# Varying a minibinder against a LysR-type protein

The target is an HTH lysR-type domain-containing protein from Kozakia baliensis.

Target sequence: MDTRRLAAFIKVVDVGSVTRAASLLHIAQPALSQQMVALEGEFRQKLLIRSPRGVSLTPAGRALYHHAHIMLRQEAEARRSVSQPGLVVSGEVCVGLAPSSSATSLALPLLRKVRVSGVRTYGTKKVH

Starting binder: SKRKMRKLYLKTAKRLREIKEEKKKEHPEYSYELTAEKKESKNITFYDIYLAIRDGNRPVEDIQVIIDIPDETLYVASNSKELKNIVFEIADEV

The two are predicted to dock like this:
Amino acid sequence: MDTRRLAAFIKVVDVGSVTRAASLLHIAQPALSQQMVALEGEFRQKLLIRSPRGVSLTPAGRALYHHAHIMLRQEAEARRSVSQPGLVVSGEVCVGLAPSSSATSLALPLLRKVRVSGVRTYGTKKVH
Amino acid sequence: SKRKMRKLYLKTAKRLREIKEEKKKEHPEYSYELTAEKKESKNITFYDIYLAIRDGNRPVEDIQVIIDIPDETLYVASNSKELKNIVFEIADEV
Repeated sequence: MDTRRLAAFIKVVDVGSVTRAASLLHIAQPALSQQMVALEGEFRQKLLIRSPRGVSLTPAGRALYHHAHIMLRQEAEARRSVSQPGLVVSGEVCVGLAPSSSATSLALPLLRKVRVSGVRTYGTKKVH
Repeated sequence: SKRKMRKLYLKTAKRLREIKEEKKKEHPEYSYELTAEKKESKNITFYDIYLAIRDGNRPVEDIQVIIDIPDETLYVASNSKELKNIVFEIADEV
């Protein structure tokens, strides 16, 4: 799963327009449209409903929107954790990589692959 | 109903703020971030509550609570079973 596509999806939903979101993201509209199609293909679900009035969400799209917000916040927290000066992650991920400029290019891909292990859990509940 | 979702939001934000203040007494050296806001856009309206407790940049505990107002659905993500349980208990009371 590509978190850049999730961030783009959030922008499209928030703005309600692929064209306007592409302008705000500084990318070509056809490229953003392709990212939305690819995301729908990844989940095998329609996420967006496009019309002359703009963009709205399917039920699957609504669920993904909230999960995307959660996932992007956790990515930000993981990036913060890796960037601590002098703290070496004592797991497998960043121990030997942190000190160099090339570590920045390696740390980003490793950070995306490192899931917060252990006790992180998700829950959803209809509020009655 | 919008009232029930707002009640859930306010109770949750209040309880997480209380927990934050309790933990600050025990670990004043940690940093604490609590944000609570309503987010509205063309397609979606929800409350977003986030509490993060950090030792420097290292996460100690965090919880994100999202309350979809029209869908009346609660989403919770946390590395703390205790915090998650507290939020779900509040939702059960509302």

All structures and binding effects here come from computation, not measurement.

## 1. F46S+D68H+N79T+D92E

In the binder, Phe46 rests against target Tyr65 and His66, while Asp68 forms a salt bridge with target Arg62 and a hydrogen bond with His66. Binder Asn79 grazes target Val119 and Arg120, and binder Asp92 pairs with target Lys125. Is this variant predicted to improve on the starting design?

No, it is a large step backward. Binder Ser46 hardly reaches the target and His68 makes neither polar bond, although Thr79 gains contact and Glu92 keeps its salt bridge. The changes at 46 and 68 are likely causes, but their effects cannot be separated.

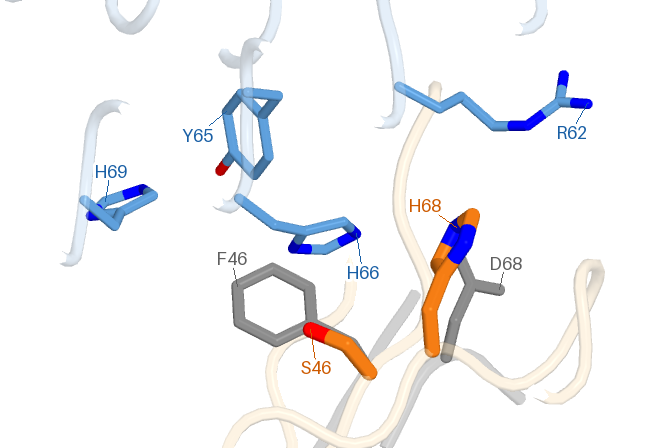
D68H and F46S near target Arg62, Tyr65 and His66, with old side chains gray, new ones orange and target residues blue. Dashes in these pictures mark polar contacts in a single prediction; the text goes by what most predictions agree on, which may be fewer bonds.

## 2. N79F

Binder Asn79 sits in a loop, just brushing target Val119 and Arg120. How does phenylalanine here affect predicted affinity?

It has no discernible effect. The ring lies against target Gly118, Val119 and Arg120, but binder Lys84 loses its hydrogen bond to target Thr121. The changes may cancel, and the starting design stays.

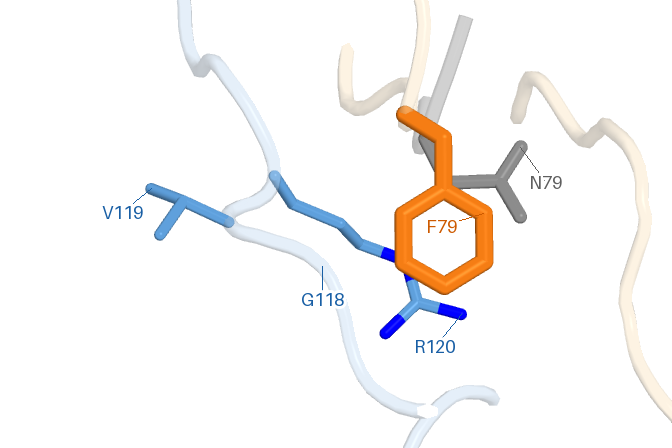
N79F beside target Gly118, Val119 and Arg120.

## 3. P59S

Binder Pro59, in the third strand, makes only glancing contact with target Ser81. What affinity change is expected from serine?

A large decrease, with no reliable placement of the binder. So faint a contact does not explain this; a small polar residue may support the local fold poorly.

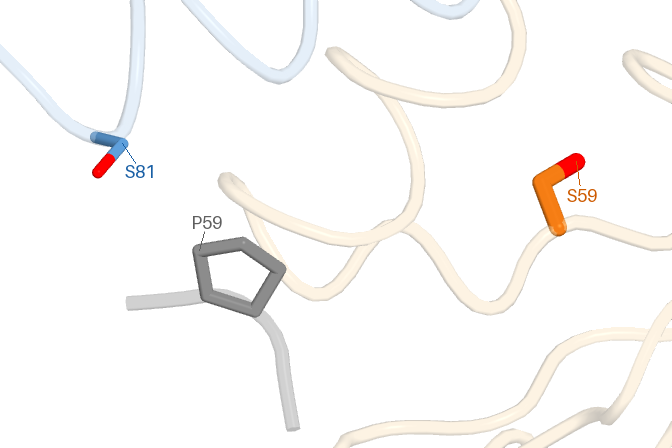
P59S near target Ser81, with the variant laid onto the earlier design's pose.

## 4. I44V

Binder Ile44 is a loop residue leaning on target Arg62, Tyr65 and His66. Is valine deleterious to predicted binding?

No, it is advantageous, and this becomes the best design so far. Of those contacts, valine keeps only Tyr65, but binder Lys42 now touches target Gly16 and makes a backbone hydrogen bond with target Asp14. The smaller side chain probably lets the loop settle closer.

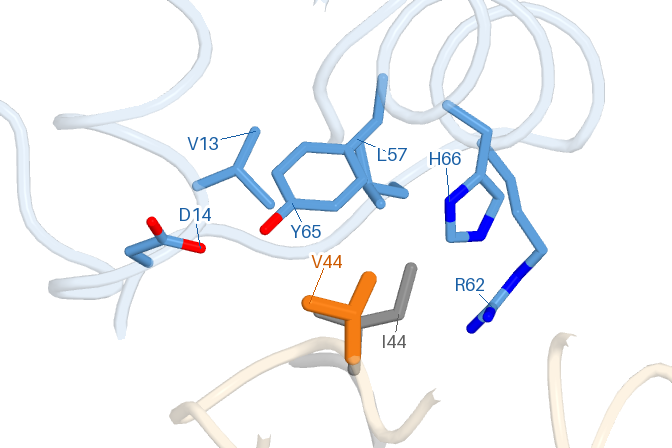
I44V among target Asp14, Arg62, Tyr65 and His66.

## 5. P70E

Binder Pro70 lies in a loop without lasting target contact. Does glutamate tighten or loosen the modelled complex?

Neither. It forms a salt bridge with target Arg62, while binder Asp71 loses one with target Lys126. This looks like an even trade, and the replacement is set aside.

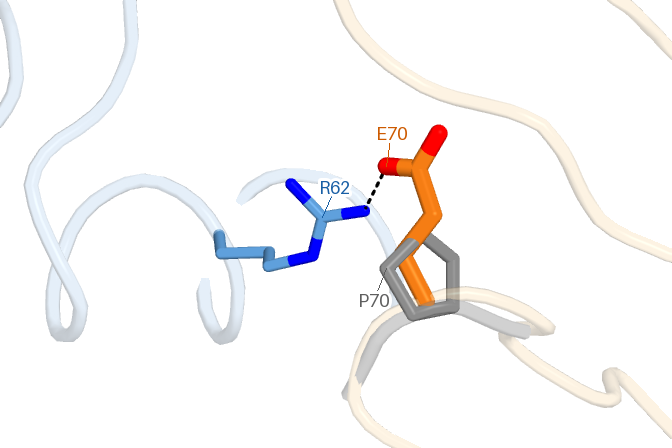
P70E beside target Arg62.

## 6. N43F

From its loop, binder Asn43 hydrogen-bonds to the backbone of target Val13 and Val55 and touches Ser56. Is phenylalanine a predicted gain, a loss or neutral?

A loss. The ring meets target Gly16, Val55 and Ser56 but cannot supply the amide's hydrogen bonds, and binder Lys42 loses its hold on target Asp14 and Gly16. A compact amide seems to anchor this loop better.

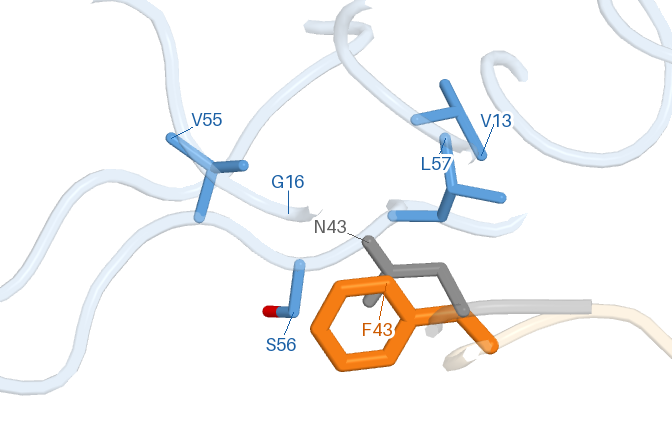
N43F among target Val13, Gly16, Val55 and Ser56.

## 7. N43Y+D48E+Y75T

Besides binder Asn43, with its bonds to the target backbone, this variant replaces Asp48, paired with target Arg73, and Tyr75, which covers target His66, His67 and Thr124. Is it predicted to beat the best design so far?

No, it falls far behind. Binder Glu48 keeps the salt bridge, but Tyr43 loses the bond to target Val13, and Thr75 bonds to target Thr124 while leaving both histidines. The binder loop also loses hydrogen bonds to target Asp14, so several changes may contribute.

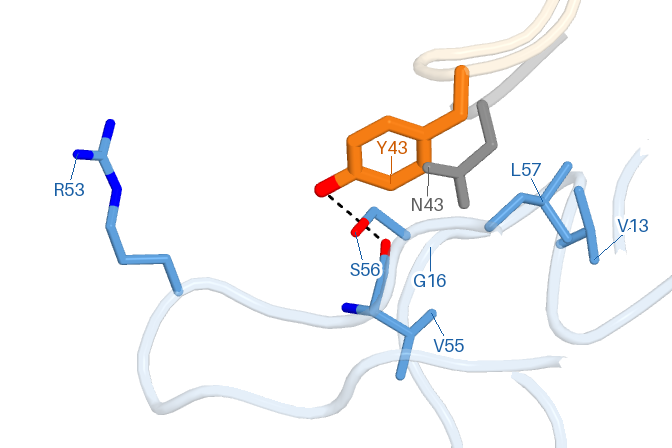
N43Y among target Val13, Gly16, Val55 and Ser56.

## 8. P59Y+D71F+L74A

Binder Pro59 skims target Ser81, binder Asp71 touches target Arg62 and pairs with Lys126, and binder Leu74 bonds backbone to backbone with target Lys125. What happens to predicted affinity?

It decreases. The backbone bonds at binder positions 71 and 74 survive, but Phe71 cannot form a salt bridge and Tyr59 only brushes the target. Binder Leu8 also leaves target Val127, perhaps reflecting poorer internal support.

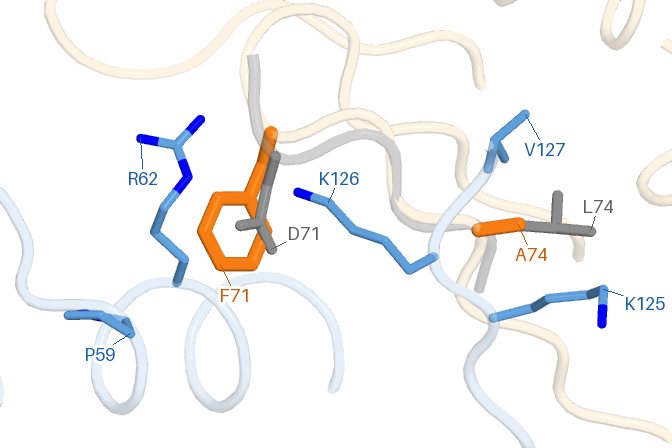
D71F and L74A near target Pro59, Arg62, Lys125 and Lys126.

## 9. N43E+G56A+D68E+A77K

Binder Asn43 bonds to the target backbone, Gly56 grazes target Gln84, Asp68 engages target Arg62 and His66, and Ala77 nestles against target Ile70 and Tyr122. What affinity change is expected?

A large decrease, with no dependable docked structure. Placing a long, charged lysine in alanine's hydrophobic niche is one plausible cause among several.

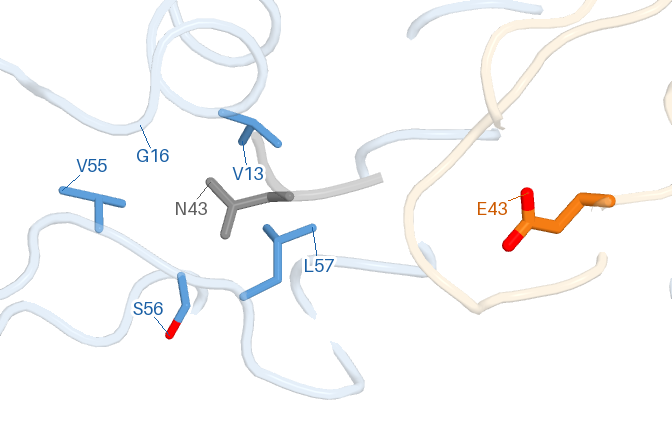
N43E near target Val13 and Val55, with the variant laid onto the earlier design's pose.

## 10. V44K+D68N+S78G

Binder Val44 touches target Tyr65, Asp68 pairs with target Arg62, and Ser78 bonds to the backbone of target Thr121. Are these replacements harmful to predicted binding?

Yes, severely, and the binder's position becomes uncertain. Adding a positive charge and removing a negative one near target Arg62 may be unfavorable, and glycine may weaken the strand.

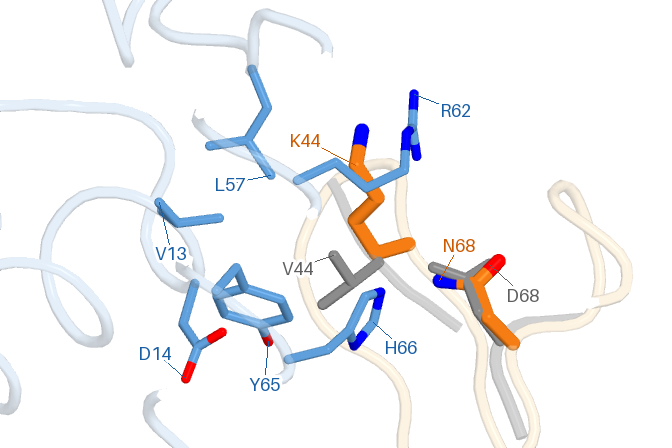
V44K and D68N near target Arg62, Tyr65 and His66.

## 11. T45R+D62N+P70E

Binder Thr45 and Pro70 have no consistent target partners, while binder Asp62 forms a salt bridge with target Arg120. Does this variant tighten or loosen the modelled complex?

It tightens it, and all three replacements are carried forward. Binder Glu70 pairs with target Arg62, Arg45 grazes the same residue, and Asn62 gives up its salt bridge to brush target Gln74. Since P70E alone is neutral, the gain seems to need at least one of the others, though the contacts do not show why.

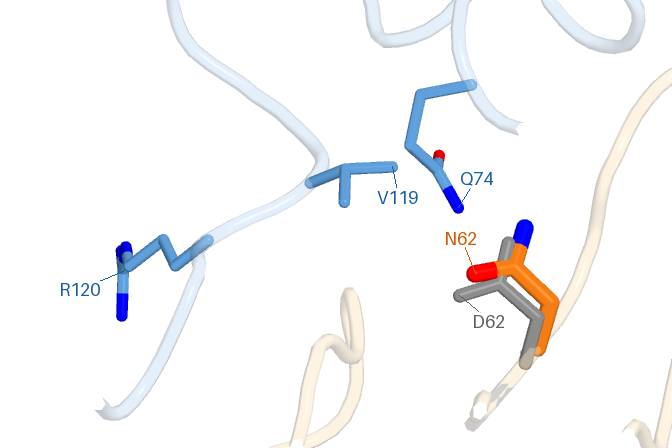
D62N near target Gln74 and Arg120.

## 12. N43F+D48A+Y50S+F88L

Binder Asn43 bonds to the target backbone, Asp48 pairs with target Arg73, Tyr50 contacts target Arg73 and Glu77, and Phe88 leans on target Lys125. Is this a predicted gain, a loss or neutral?

A large loss. Binder Ala48 loses contact, Ser50 bonds only to target Arg73, and Leu88 scarcely reaches the target. N43F is already unfavorable alone, and the weaker grip on the target helix probably adds to the cost.

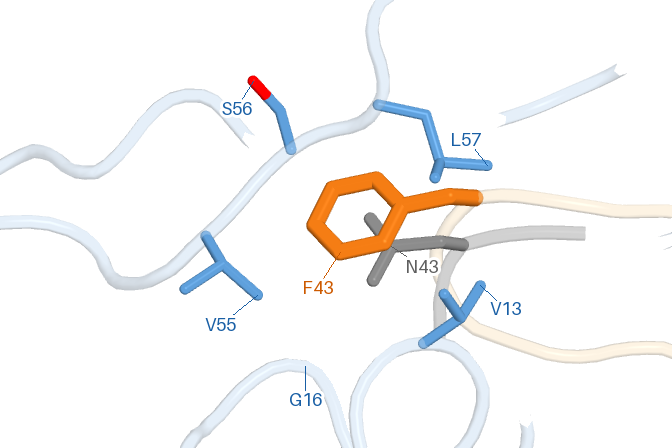
N43F near target Val13, Val55 and Ser56.

## 13. V44T+F46N+D68E

Binder Val44 and Phe46 both rest on target Tyr65, with Phe46 also meeting target His66. Binder Asp68 engages target Arg62 and His66. Is this variant predicted to be an improvement?

No, it is much worse and yields no trustworthy arrangement. Two hydrophobic side chains turn polar and the acid lengthens, and any of these could disturb the patch.

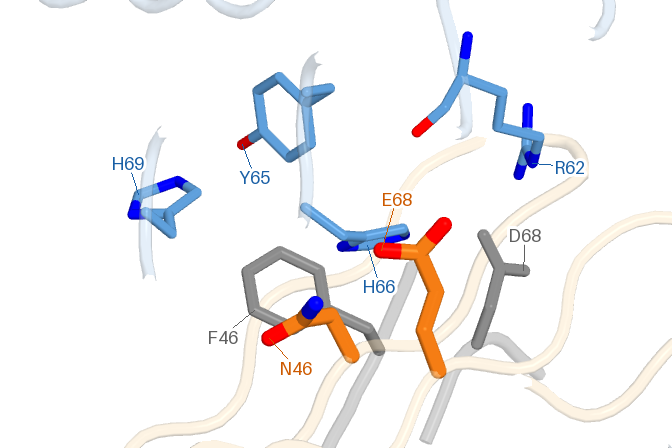
D68E and F46N near target Arg62, Tyr65 and His66, with the variant laid onto the earlier design's pose.

## 14. K4N+K84S+F88A

These sites lie in the binder's helices. Lys4 touches target Val127 and His128, Lys84 now has no regular partner, and Phe88 meets target Lys125. How does predicted affinity respond?

There is no discernible change, so the replacements are dropped. Binder Asn4 preserves a hydrogen bond to the backbone of target His128, while Ser84 and Ala88 make no lasting contact. The original side chains appear dispensable.

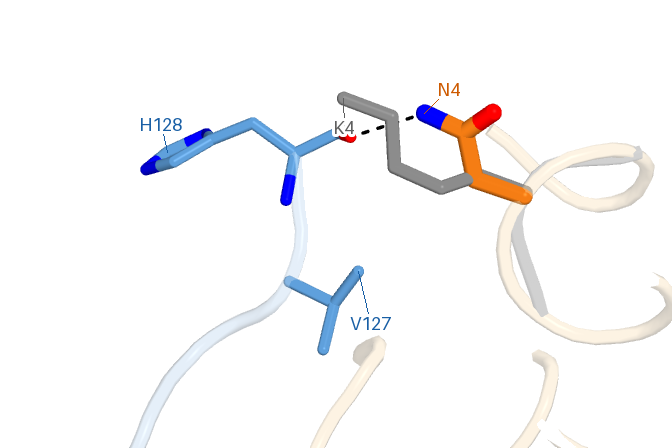
K4N near target Val127 and His128, with the old binder laid onto the new pose.

## 15. R58N+L74F+Y75K+S78A

Binder Arg58 grazes target Gln84. In the binder's fourth strand, Leu74 bonds to the backbone of target Lys125, Tyr75 covers target His66, His67 and Thr124, and Ser78 brushes target Val119 and Arg120. What affinity change is expected?

A decrease. Binder Lys75 still meets the histidines, but positions 74 and 76 lose their backbone bonds, while Ala78 gains one to target Arg120. Disturbed strand pairing is the likely reason.

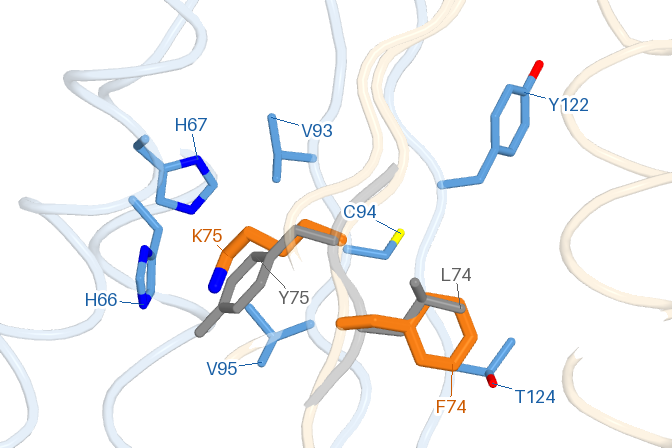
Y75K and L74F near target His66, His67 and Thr124, with the old binder laid onto the new pose.

## 16. S31E+P59L+I66L+F88M

Binder Ser31 has no stable target contact, Pro59 skims target Ser81, Ile66 lies against target His66 and Ile70, and Phe88 meets target Lys125. Is this set deleterious to predicted binding?

No, it is advantageous, and all four are kept. Binder Leu59 reaches target Glu77, Leu66 and Met88 retain their partners, and Glu31 stays clear. Binder Phe46 also gains target His69, and binder Ala91 meets target Lys125. A snugger fit may be responsible, though no single replacement can be credited.

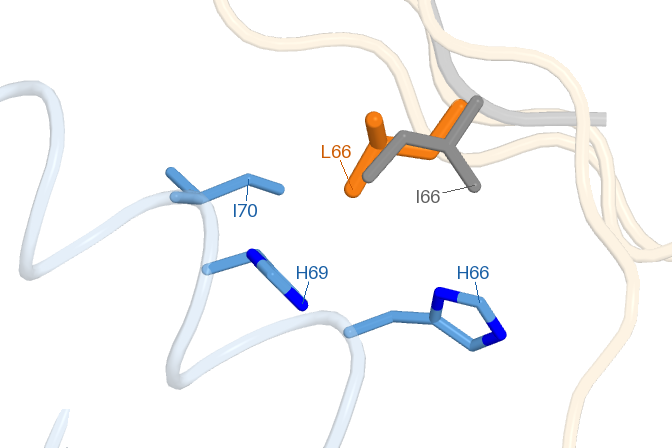
I66L among target His66, His69 and Ile70.

## 17. L8M

Binder Leu8, in the first helix, touches target Val127. Does methionine tighten or loosen the modelled complex?

Neither. It makes the same contact, suggesting that either hydrophobic side chain serves, and leucine stays.

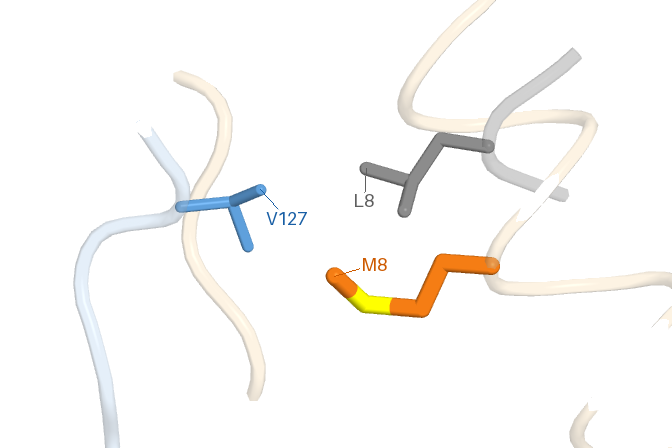
L8M beside target Val127.

## 18. D68E

Binder Asp68, in the third strand, pairs with target Arg62 and hydrogen-bonds to target His66. Is glutamate a predicted gain, a loss or neutral?

A large loss, even though both bonds remain. Farther away, binder Met5 and Leu8 leave target Val127, and binder Arg54 no longer rests against target Arg80. The extra carbon may shift the whole binder. This replacement could also account for much of the loss in variants 9 and 13.

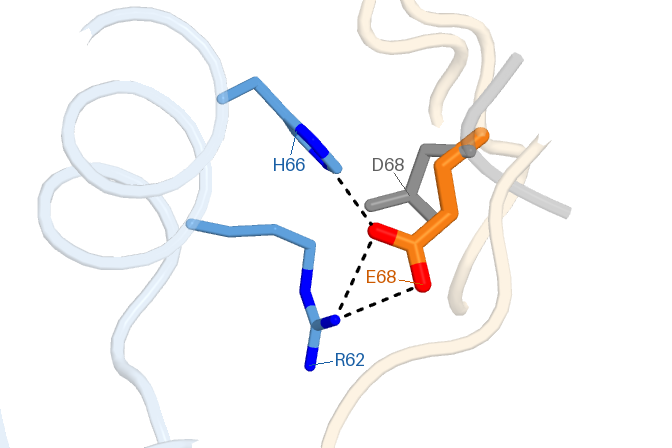
D68E beside target Arg62 and His66.

## What this target wants

The best design overall is variant 16, carrying S31E+I44V+T45R+P59L+D62N+I66L+P70E+F88M. It is predicted to bind far better than the start, with a confidently modelled interface.

Final binder: SKRKMRKLYLKTAKRLREIKEEKKKEHPEYEYELTAEKKESKNVRFYDIYLAIRDGNRLVENIQVLIDIEDETLYVASNSKELKNIVMEIADEV

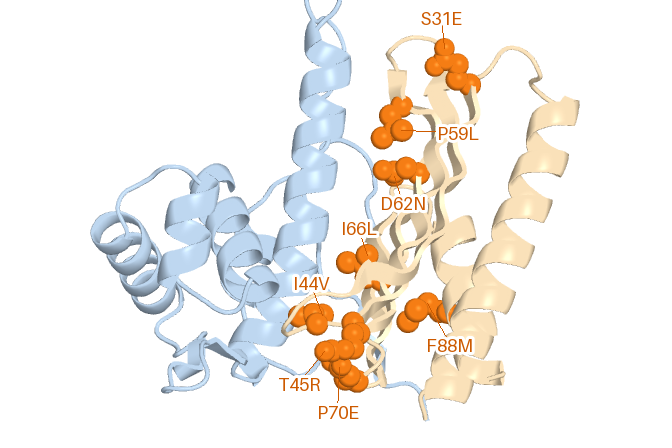
The final complex, with the target pale blue, the binder pale orange and side chains that differ from the start as orange spheres.

The predictions favor a binder whose residues 72 to 78 pair, backbone to backbone, with the target's stretch from Thr121 to Val127, while its sheet covers the target helix from Arg62 to Glu77. Aspartate suits binder position 68, where charge alone is not enough. The loop favors asparagine at 43, bonding to the target backbone, and a small hydrophobic valine at 44.

With less certainty, because they change only in groups, the predictions favor aromatic rings at binder positions 46 and 75, leucine at 66 and alanine at 77 against the helix, with Asp48 and Tyr50 engaging target Arg73 and Glu77. Binder positions 4, 8, 79, 84 and 88 appear more tolerant.

The replacements to avoid are a longer acid at binder position 68, a bulky ring at 43, serine at 59, and probably anything that disrupts the strand pairing. An added contact or salt bridge does not by itself ensure tighter predicted binding.